Scientist: The target is a bacterial Fido domain-containing protein.

Target sequence: MANDIIEIENYCKAIHYGHLTLRDHDALISKNMICQLHILLLDNNVRGADKTPGIFKTEQNFIQNDILGNFTPLPPVLTDEYMDNLIEYIRADSEISELVQAAVMHAQFEMIHPFKDGNGRVGRLLIPLLLFYKRVLPFPIFYISRYFAENNNTYKKYLAALSRASSKEEQISAWRDWLYFFFDGVATESIRHISTSRQIIDLYKEMSAAVNKTAMIPLVDLLFEQLKISPPAVISSLRLPASSVYKVLANLTEKKYLTRTGSERKSLYVFTKILDIVQ

Starting minibinder: MFDLKKLLSRIDEALDEIEEILENSDDGDGKVFRKRYESLERILEEERELIEEFIERSGGDSDIEEDVDEEFEEMLKGVFRFFFIFFDKRYF

Here is the predicted structure of the unmutated complex.
């Protein structure tokens, strides 16, 4: 639970960094940006934090497939050159649909697999960032990760087919299969996100009603932004009455919206109800 | 093989649901939540147009098979132009 929250916070920081970096119309996606995303995603002792954050691999890595065997990504000696080529692709003006561009970018990134660990997290983060960079999305918010996780064997099979394809016919067939898989994932996750957004909105309305005071709505807003609250920090930053903040947090905890955690002297309130919705 | 017409139908149903949500939304839903639905709508509309294009280029509903379509190949040539290093056998 606590480690899952830290990974979510890292994702939010990484997406925010990407948003700020790319919102200027002159901004360009770069290798340095991708390395910085990796640093942010692996911060705070999460999975992979000891696997050279922000630095490309120096040893051969593998993508494991328990049914079809391991997929071997690009060798380390070629990684820097192929990442340069991927950046050229991302930056190029193209008549090709941005969704096709995102699908191709993701597959190529994963076949390169440039980091020792955390490639999946970076590769999935690059999808919404590319769509924002190309101005398809007004914000870089789009999650396909659940679809890839639920279909992991198929996902790895299609990546392996792309890597193994040698003839023209094999390449076209492998890319067709990958693109159709990606498009099914976009539709599936978009449909699921519609339902999740409805649940989040309903939860916000419930909690806003439960706090029973307009003055305390900023506390609810902060919970939806930060997913956890330190009472002293909130009292100071929002300039709310301390007694009211503690009463609201206790009430929301009693109603099972929040879970109190942390040390005895540094209590944290985690928004566990929303985590059940977004998983 | 994915059925593109079934995929298009799912996209159309999702777009209809988003439209209903947006028509029924009020000030209590907030601008952030409305923007989330509008982002989903834009992605699904883009995908809808792409899927329709694939269906038209494939000559109909049953032409989506393992065999390669010349129009699909032409689209991929634009992609492959920037990935010549990806398909360059000197590196594999």
């Amino acid at each position: 639970m606590a480690n899952d929250i830290i990974e979510i916070e890292n994702y939010c920081k990484a997406i925010h960094y990407g948003h700020l970096t790319l919102r200027d119309h002159d901004a360009l996606i770069s290798k340095n940006m991708i390395c910085q995303l990796h640093i942010l995603l692996l911060d705070n002792n999460v999975r992979g934090a000891d696997k050279t954050p922000g630095i490309f691999k120096t040893e051969q890595n593998f993508i494991q497939n328990d049914i079809l065997g391991n997929f071997t990504p690009l060798p380390p000696v070629l990684t820097d050159e192929y990442m340069d080529n991927l950046i050229e692709y991302i930056r190029a003006d193209s008549e090709i649909s941005e969704l096709v561009q995102a699908a191709v970018m993701h597959a190529q990134f994963e076949m390169i697999h440039p980091f020792k660990d955390g490639n999946g997290r970076v590769g999935r983060l690059l999808i919404p960032l590319l769509l924002f960079y190309k101005r398809v999305l007004p914000f870089p918010i789009f999650y396909i990760s659940r679809y890839f996780a639920e279909n992991n064997n198929t996902y790895k099979k299609y990546l392996a087919a792309l890597s193994r394809a040698s003839s023209k016919e094999e390449q076209i067939s492998a890319w067709r299969d990958w693109l159709y898989f990606f498009f099914d994932g976009v539709a599936t996750e978009s449909i699921r996100h519609i339902s999740t957004s409805r649940q989040i909105i309903d939860l916000y309305k419930e909690m806003s009603a439960a706090v029973n005071k307009t003055a305390m709505i900023p506390l609810v807003d902060l919970l939806f932004e930060q997913l956890k609250i330190s009472p002293p920090a909130v009292i100071s930053s929002l300039r709310l009455p301390a007694s009211s903040v503690y009463k609201v947090l206790a009430n929301l905890t009693e109603k099972k919206y929040l879970t109190r955690t942390g040390s005895e002297r540094k209590s944290l309130y985690v928004f566990t109800k929303i985590l059940d919705i977004v998983q | 093989m994915f059925d593109l017409k079934k995929l298009l139908s799912r996209i159309d149903e999702a777009l209809d649901e988003i439209e209903e949500i947006l028509e029924n939304s009020d000030d209590g839903d907030g601008k952030v939540f409305r923007k989330r639905y509008e982002s989903l709508e834009r992605i699904l509309e883009e995908e809808r147009e792409l899927i329709e294009e694939f269906i038209e280029r494939s000559g109909g509903d049953s032409d989506i098979e393992e065999d390669v379509d010349e129009e699909f190949e032409e689209m991929l040539k634009g992609v492959f132009r920037f990935f010549f290093i990806f398909f360059d056998k000197r590196y594999f």

Every structure and binding outcome here comes from computation, with no experimental data behind it.

The first trial makes two mutations in the binder's tail loop, F83I and F86Y. F83 rests against the target's L86, Y89, V104 and Q108, and F86 against Q108 and M111. What happens?

Colleague: The pair is predicted to be neutral, so the starting design remains the current lead. The smaller I83 keeps only Y89 and Q108, while Y86 moves over to the target's L74, P75 and L78. The tail seems to trade one set of contacts for a comparable one.

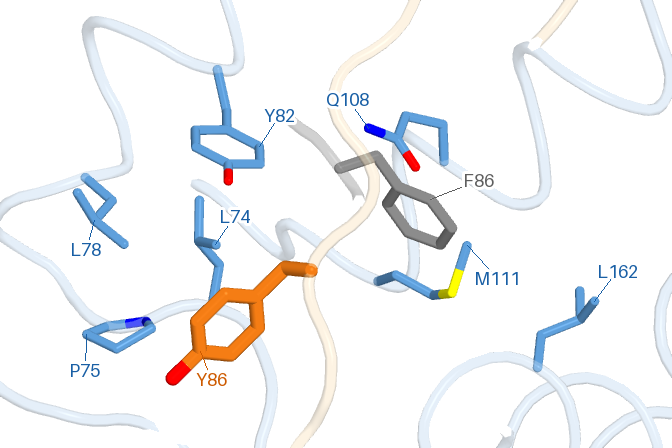
F86Y near the target's L74, P75, L78, Q108 and M111, with the old side chain gray, the new one orange and target residues blue. In every panel, a dashed line is a polar contact in that particular model; the description keeps to bonds found in a majority of the models.

Scientist: What about E47L, in the binder's second helix? The glutamate lies against the target's L99, F183 and V186 and hydrogen-bonds to the backbone of A187.

Colleague: Predicted affinity rises, and this becomes the current lead. Leucine gives up the hydrogen bond but packs against all of those residues. Burying a charge among nonpolar groups is costly, so a hydrophobic side chain probably suits this patch better.

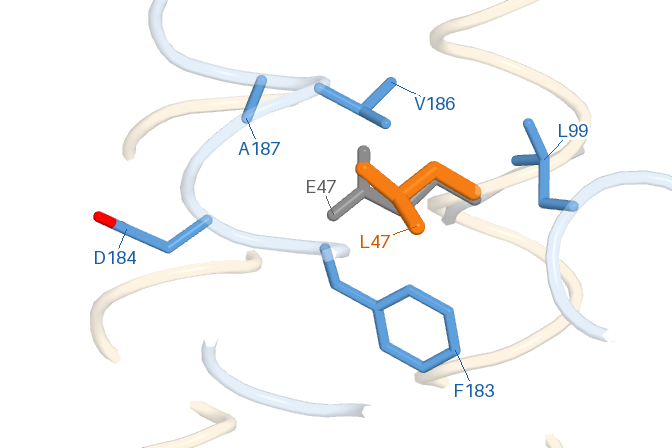
E47L with the target's L99, F183, V186 and A187.

Scientist: And F87L, in the binder's tail, where the phenylalanine only grazes the target's Q171?

Colleague: It is predicted to be tolerated, with no gain, and is not kept. Leucine finds no lasting contact, but the ring apparently contributes little in this pose anyway.

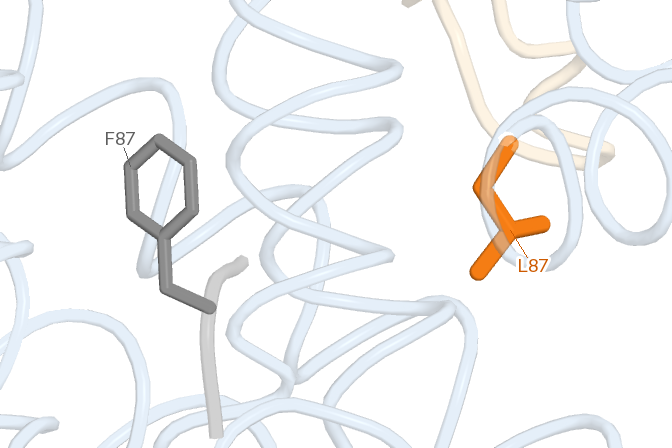
F87L, with no target residue close enough to be drawn.

Scientist: Another trial combines K35N and L44A in the binder's second helix. K35 has no stable partner, and L44 sits against the target's S190. How does it fare?

Colleague: The variant is predicted to bind far more weakly and is dropped. No reliable pose emerges, so there are no new contacts to read. Alanine may leave a gap at the interface, and asparagine is less favorable in a helix than lysine, but neither mutation can be blamed individually.

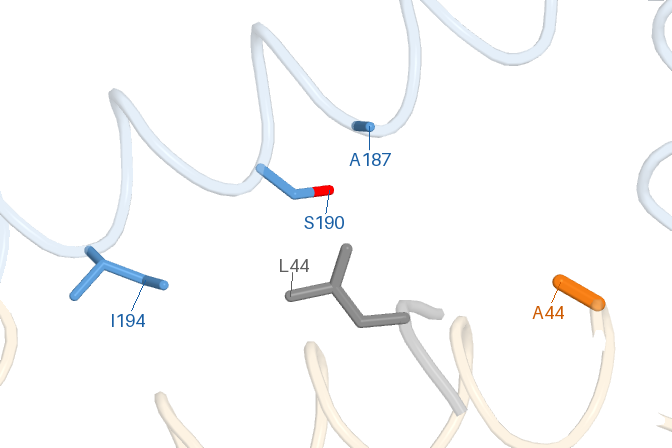
L44A with the target's A187, S190 and I194.

Scientist: In the binder's first helix, L7 leans on the target's D184. What does L7Q do?

Colleague: Predicted affinity stays about level, and the current lead stands. Glutamine hydrogen-bonds to the target's Q171 and W175, but the binder is modelled in a different pose. Those bonds therefore belong to another arrangement and are not simply additions to the existing interface.

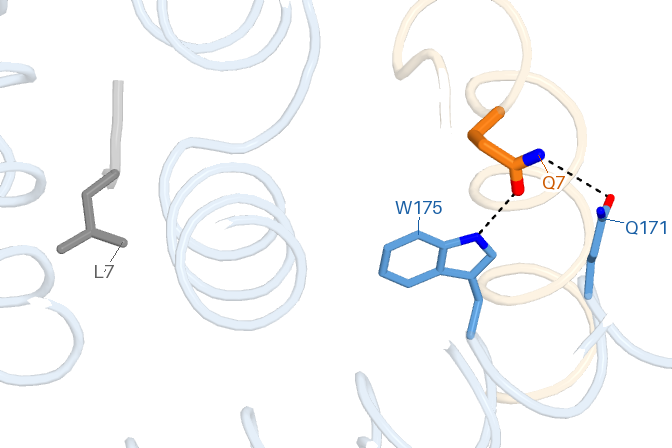
L7Q with the target's Q171 and W175.

Scientist: How about F92I? This residue at the tip of the binder's tail has no persistent target contact in the current lead.

Colleague: That mutation is predicted to be neutral and is set aside. Isoleucine makes no persistent contact either, which probably explains why the exchange matters so little.

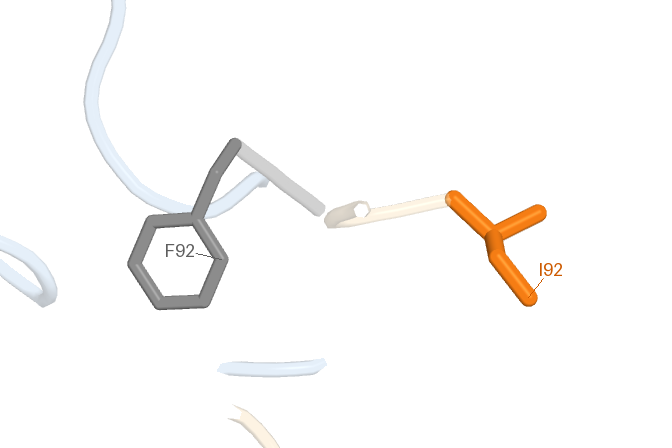
F92I, with no target residue near enough to show.

Scientist: Now take F83H with I85D, both in the tail. The binder's F83 still touches the target's L86, Y89, V104 and Q108, and I85 touches Y82. What is the result?

Colleague: Together they are predicted to be advantageous, and both enter the current lead. The pose shifts, leaving H83 just brushing the target's S163 and A165, and D85 without a regular partner. The binder's V79 moves from the target's V104 to Y89, the binder's F82 moves from Y89 to Y82, and the binder's F72 picks up I172. The new side chains' own contacts don't explain the gain. Making this very hydrophobic tail more polar may let it settle differently, though neither mutation can be credited alone.

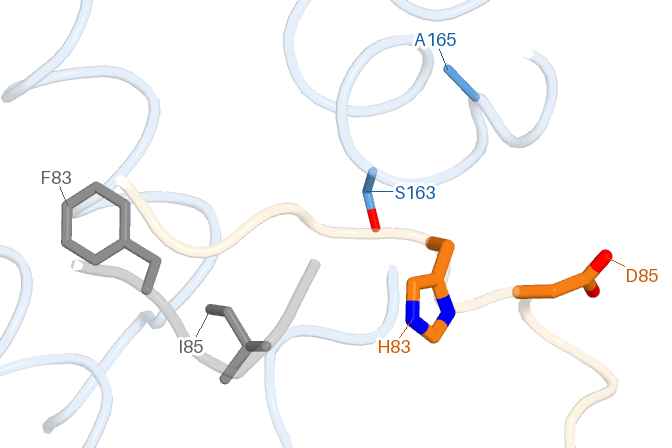
F83H and I85D with the target's S163 and A165.

Scientist: Then come L40I and R42A in the binder's second helix, with F72V in its third. L40 contacts the target's S190 and H193, R42 hydrogen-bonds to the backbone of V136, and F72 covers I172, W175, R176 and L179. What follows?

Colleague: This design is predicted to bind more tightly, so all three are carried forward. I40 keeps leucine's partners and adds the target's I194, A42 has no steady contact, and V72 keeps all of its partners except W175. Nearby, the binder's V68 gains the target's R176. In the tail, F86 gains the target's L78, and the binder's F82 forms a backbone hydrogen bond to Q171. Smaller or differently branched side chains may let the helices seat better, but the individual contributions can't be separated.

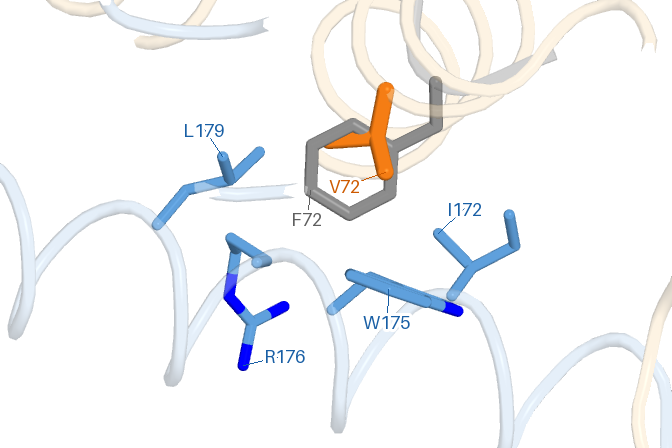
F72V with the target's I172, W175, R176 and L179.

Scientist: G30 lies in the loop between the binder's first two helices and makes no sustained contact with the target. What about G30P?

Colleague: It is predicted to be severely damaging and is discarded. The variant has no dependable pose. Glycine allows backbone angles that proline forbids, so the mutation may distort the turn that positions the helices, along with neighboring D29, which pairs with the target's K205.

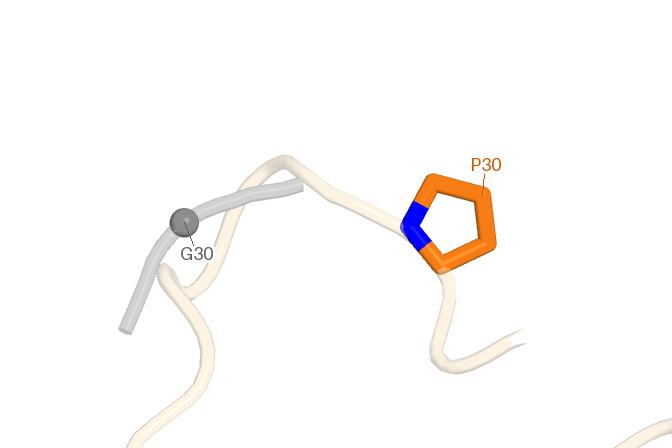
G30P, with no target residue within drawing distance.

Scientist: Consider E73D with Y91R. In the binder's third helix, E73 forms a salt bridge with the target's K168 and touches I172. In the tail, Y91 lies on the target's P75 and L78. How do they do?

Colleague: Predicted affinity is essentially unchanged, and neither is adopted. The shorter aspartate keeps both of glutamate's interactions, suggesting that either acid can reach the lysine. R91 loses the tyrosine's contacts and makes no stable new ones.

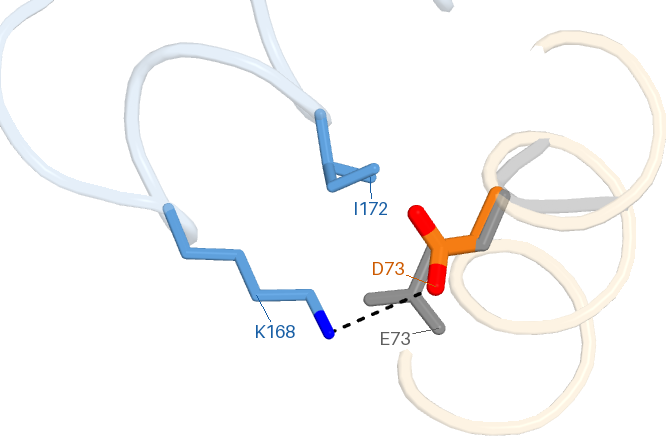
E73D with the target's K168 and I172.

Scientist: What if Y91R is made alone, replacing the tyrosine that lies on the target's P75 and L78?

Colleague: Predicted affinity falls sharply, and the current lead is retained. Arginine again has no stable partner. Farther away, the binder's F2 loses the target's Y158, L7 loses D184, and E46 loses its packing against S97. An aromatic ring plausibly suits the proline and leucine better than a charged side chain does. Yet the same loss comes with no net predicted penalty alongside E73D, and the contacts don't explain the difference.

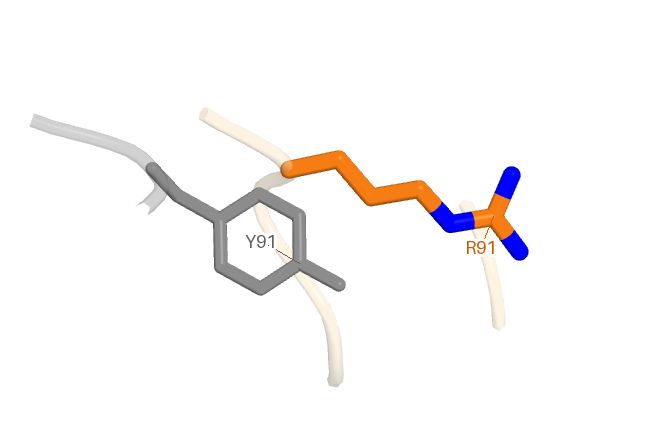
Y91R, with no target residue close enough to appear.

Scientist: Suppose Y91R, at that same P75 and L78 patch, comes with A14G and R36F. In the binder's first helix A14 touches the target's I191, and in its second R36 only skims I141, H193 and I200. What then?

Colleague: The combination is predicted to be tolerated, without displacing the current lead. G14 just grazes the target's I194, F36 packs against H193, and R91 remains unengaged. The binder's V32 and K35 gain the target's F139 and P138 respectively, while I40 loses H193. The new packing might offset the losses, but nothing isolates the role of F36.

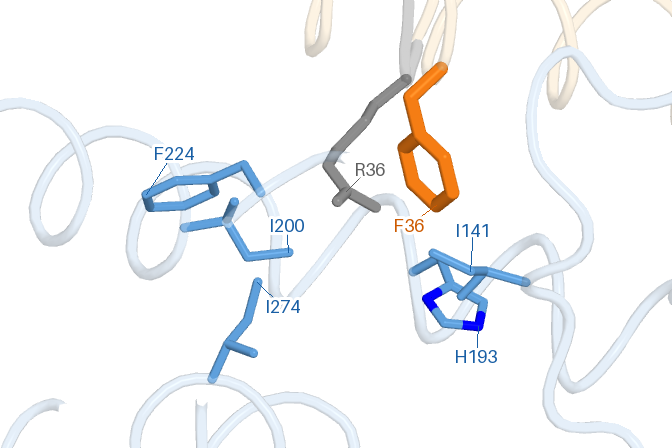
R36F with the target's I141, H193, I200, F224 and I274.

Scientist: And K35E together with Y91R? The binder's K35 makes only glancing contact with the target's P138, while Y91 rests on P75 and L78.

Colleague: That pair is predicted to be neutral and is not taken forward. E35 lies against the target's F139, with no salt bridge, and R91 again finds nothing lasting. Since Y91R is predicted to be deleterious alone but not in these combinations, the tyrosine's importance seems to depend on context and remains uncertain.

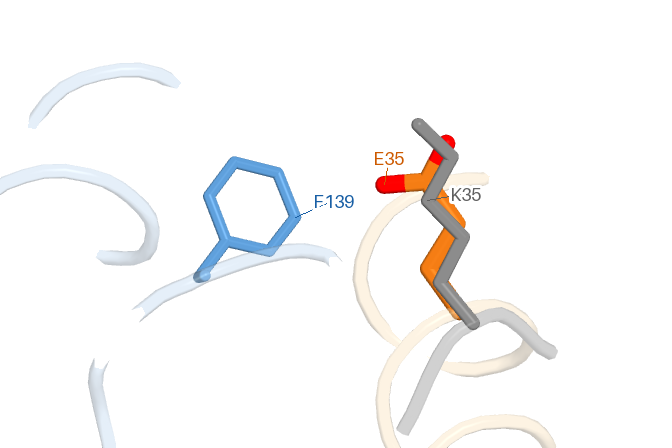
K35E with the target's F139.

Scientist: The binder's E46, in the second helix, hydrogen-bonds to the target's S97, touches S97 and L99, and sits near the like-charged E98. What does E46L do?

Colleague: Predicted affinity is lower, so glutamate stays. Leucine contacts the target's L99 and V136 but cannot make the hydrogen bond, and the binder's L50 loses L99. That bond may be worth more than relief from the charge repulsion. Unlike adjacent position 47, this site appears to favor a polar group.

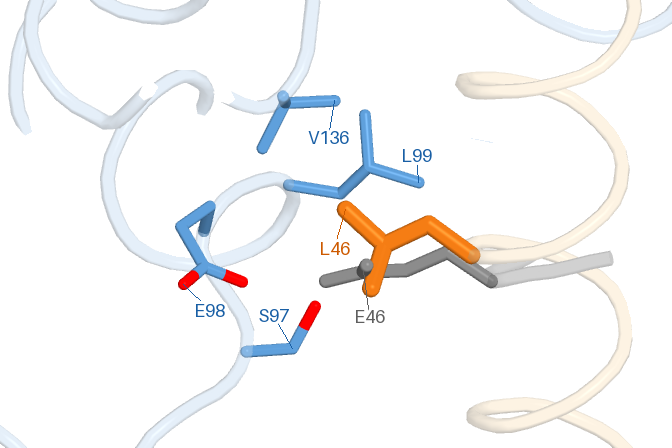
E46L with the target's S97, E98, L99 and V136.

Scientist: What about D69E, in the binder's third helix, where the aspartate touches the target's I172?

Colleague: It is predicted to be deleterious and is left out. The longer glutamate keeps I172 and adds a salt bridge with the target's K168, and the binder's M75 gains W175 and L179. However, the binder's V72 loses R176 and L179. The new bridge may come at the expense of how the helix sits, and the binder's E73 already serves K168.

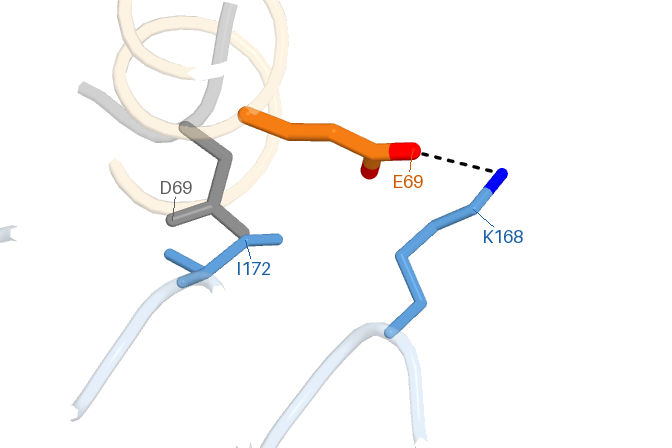
D69E with the target's K168 and I172.

Scientist: Which design comes out best overall?

Colleague: The one carrying L40I, R42A, E47L, F72V, F83H and I85D. It is predicted to bind far more tightly than the starting design, and its interface is modelled with confidence.

Final minibinder: MFDLKKLLSRIDEALDEIEEILENSDDGDGKVFRKRYESIEAILEELRELIEEFIERSGGDSDIEEDVDEEVEEMLKGVFRFHFDFFDKRYF

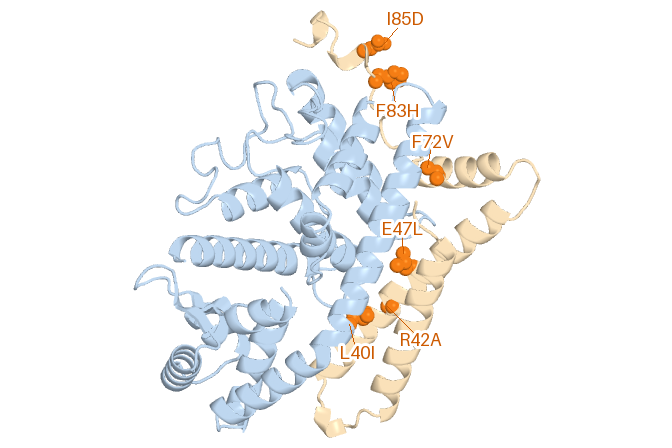
The whole final complex, with the target pale blue, the binder pale orange and side chains that differ from the start as orange spheres.

Scientist: So what does this target want from a binder?

Colleague: The predictions favor a largely hydrophobic face on the second helix. The clearest case is leucine at binder position 47, against the target's L99, F183, V186 and A187. The binder's I40, I43, L44, L50 and F54 extend that face, while V72 and L76 in the third helix cover the target's I172, W175 and L179. In the tail, the binder's aromatic F80, F82 and F86 gather around the target's Y82, and polar residues at 83 and 85 are favored as a pair.

The predictions also favor keeping a hydrogen-bonding side chain at binder position 46 for the target's S97, and an acid at 73 for K168. The binder's R10 and D29 form salt bridges with the target's D184 and K205, though no trial tests them. They argue against proline at binder position 30, leucine at 46, glutamate at 69 and K35N combined with L44A. Tyrosine is the safer predicted choice at 91, although the results there are mixed.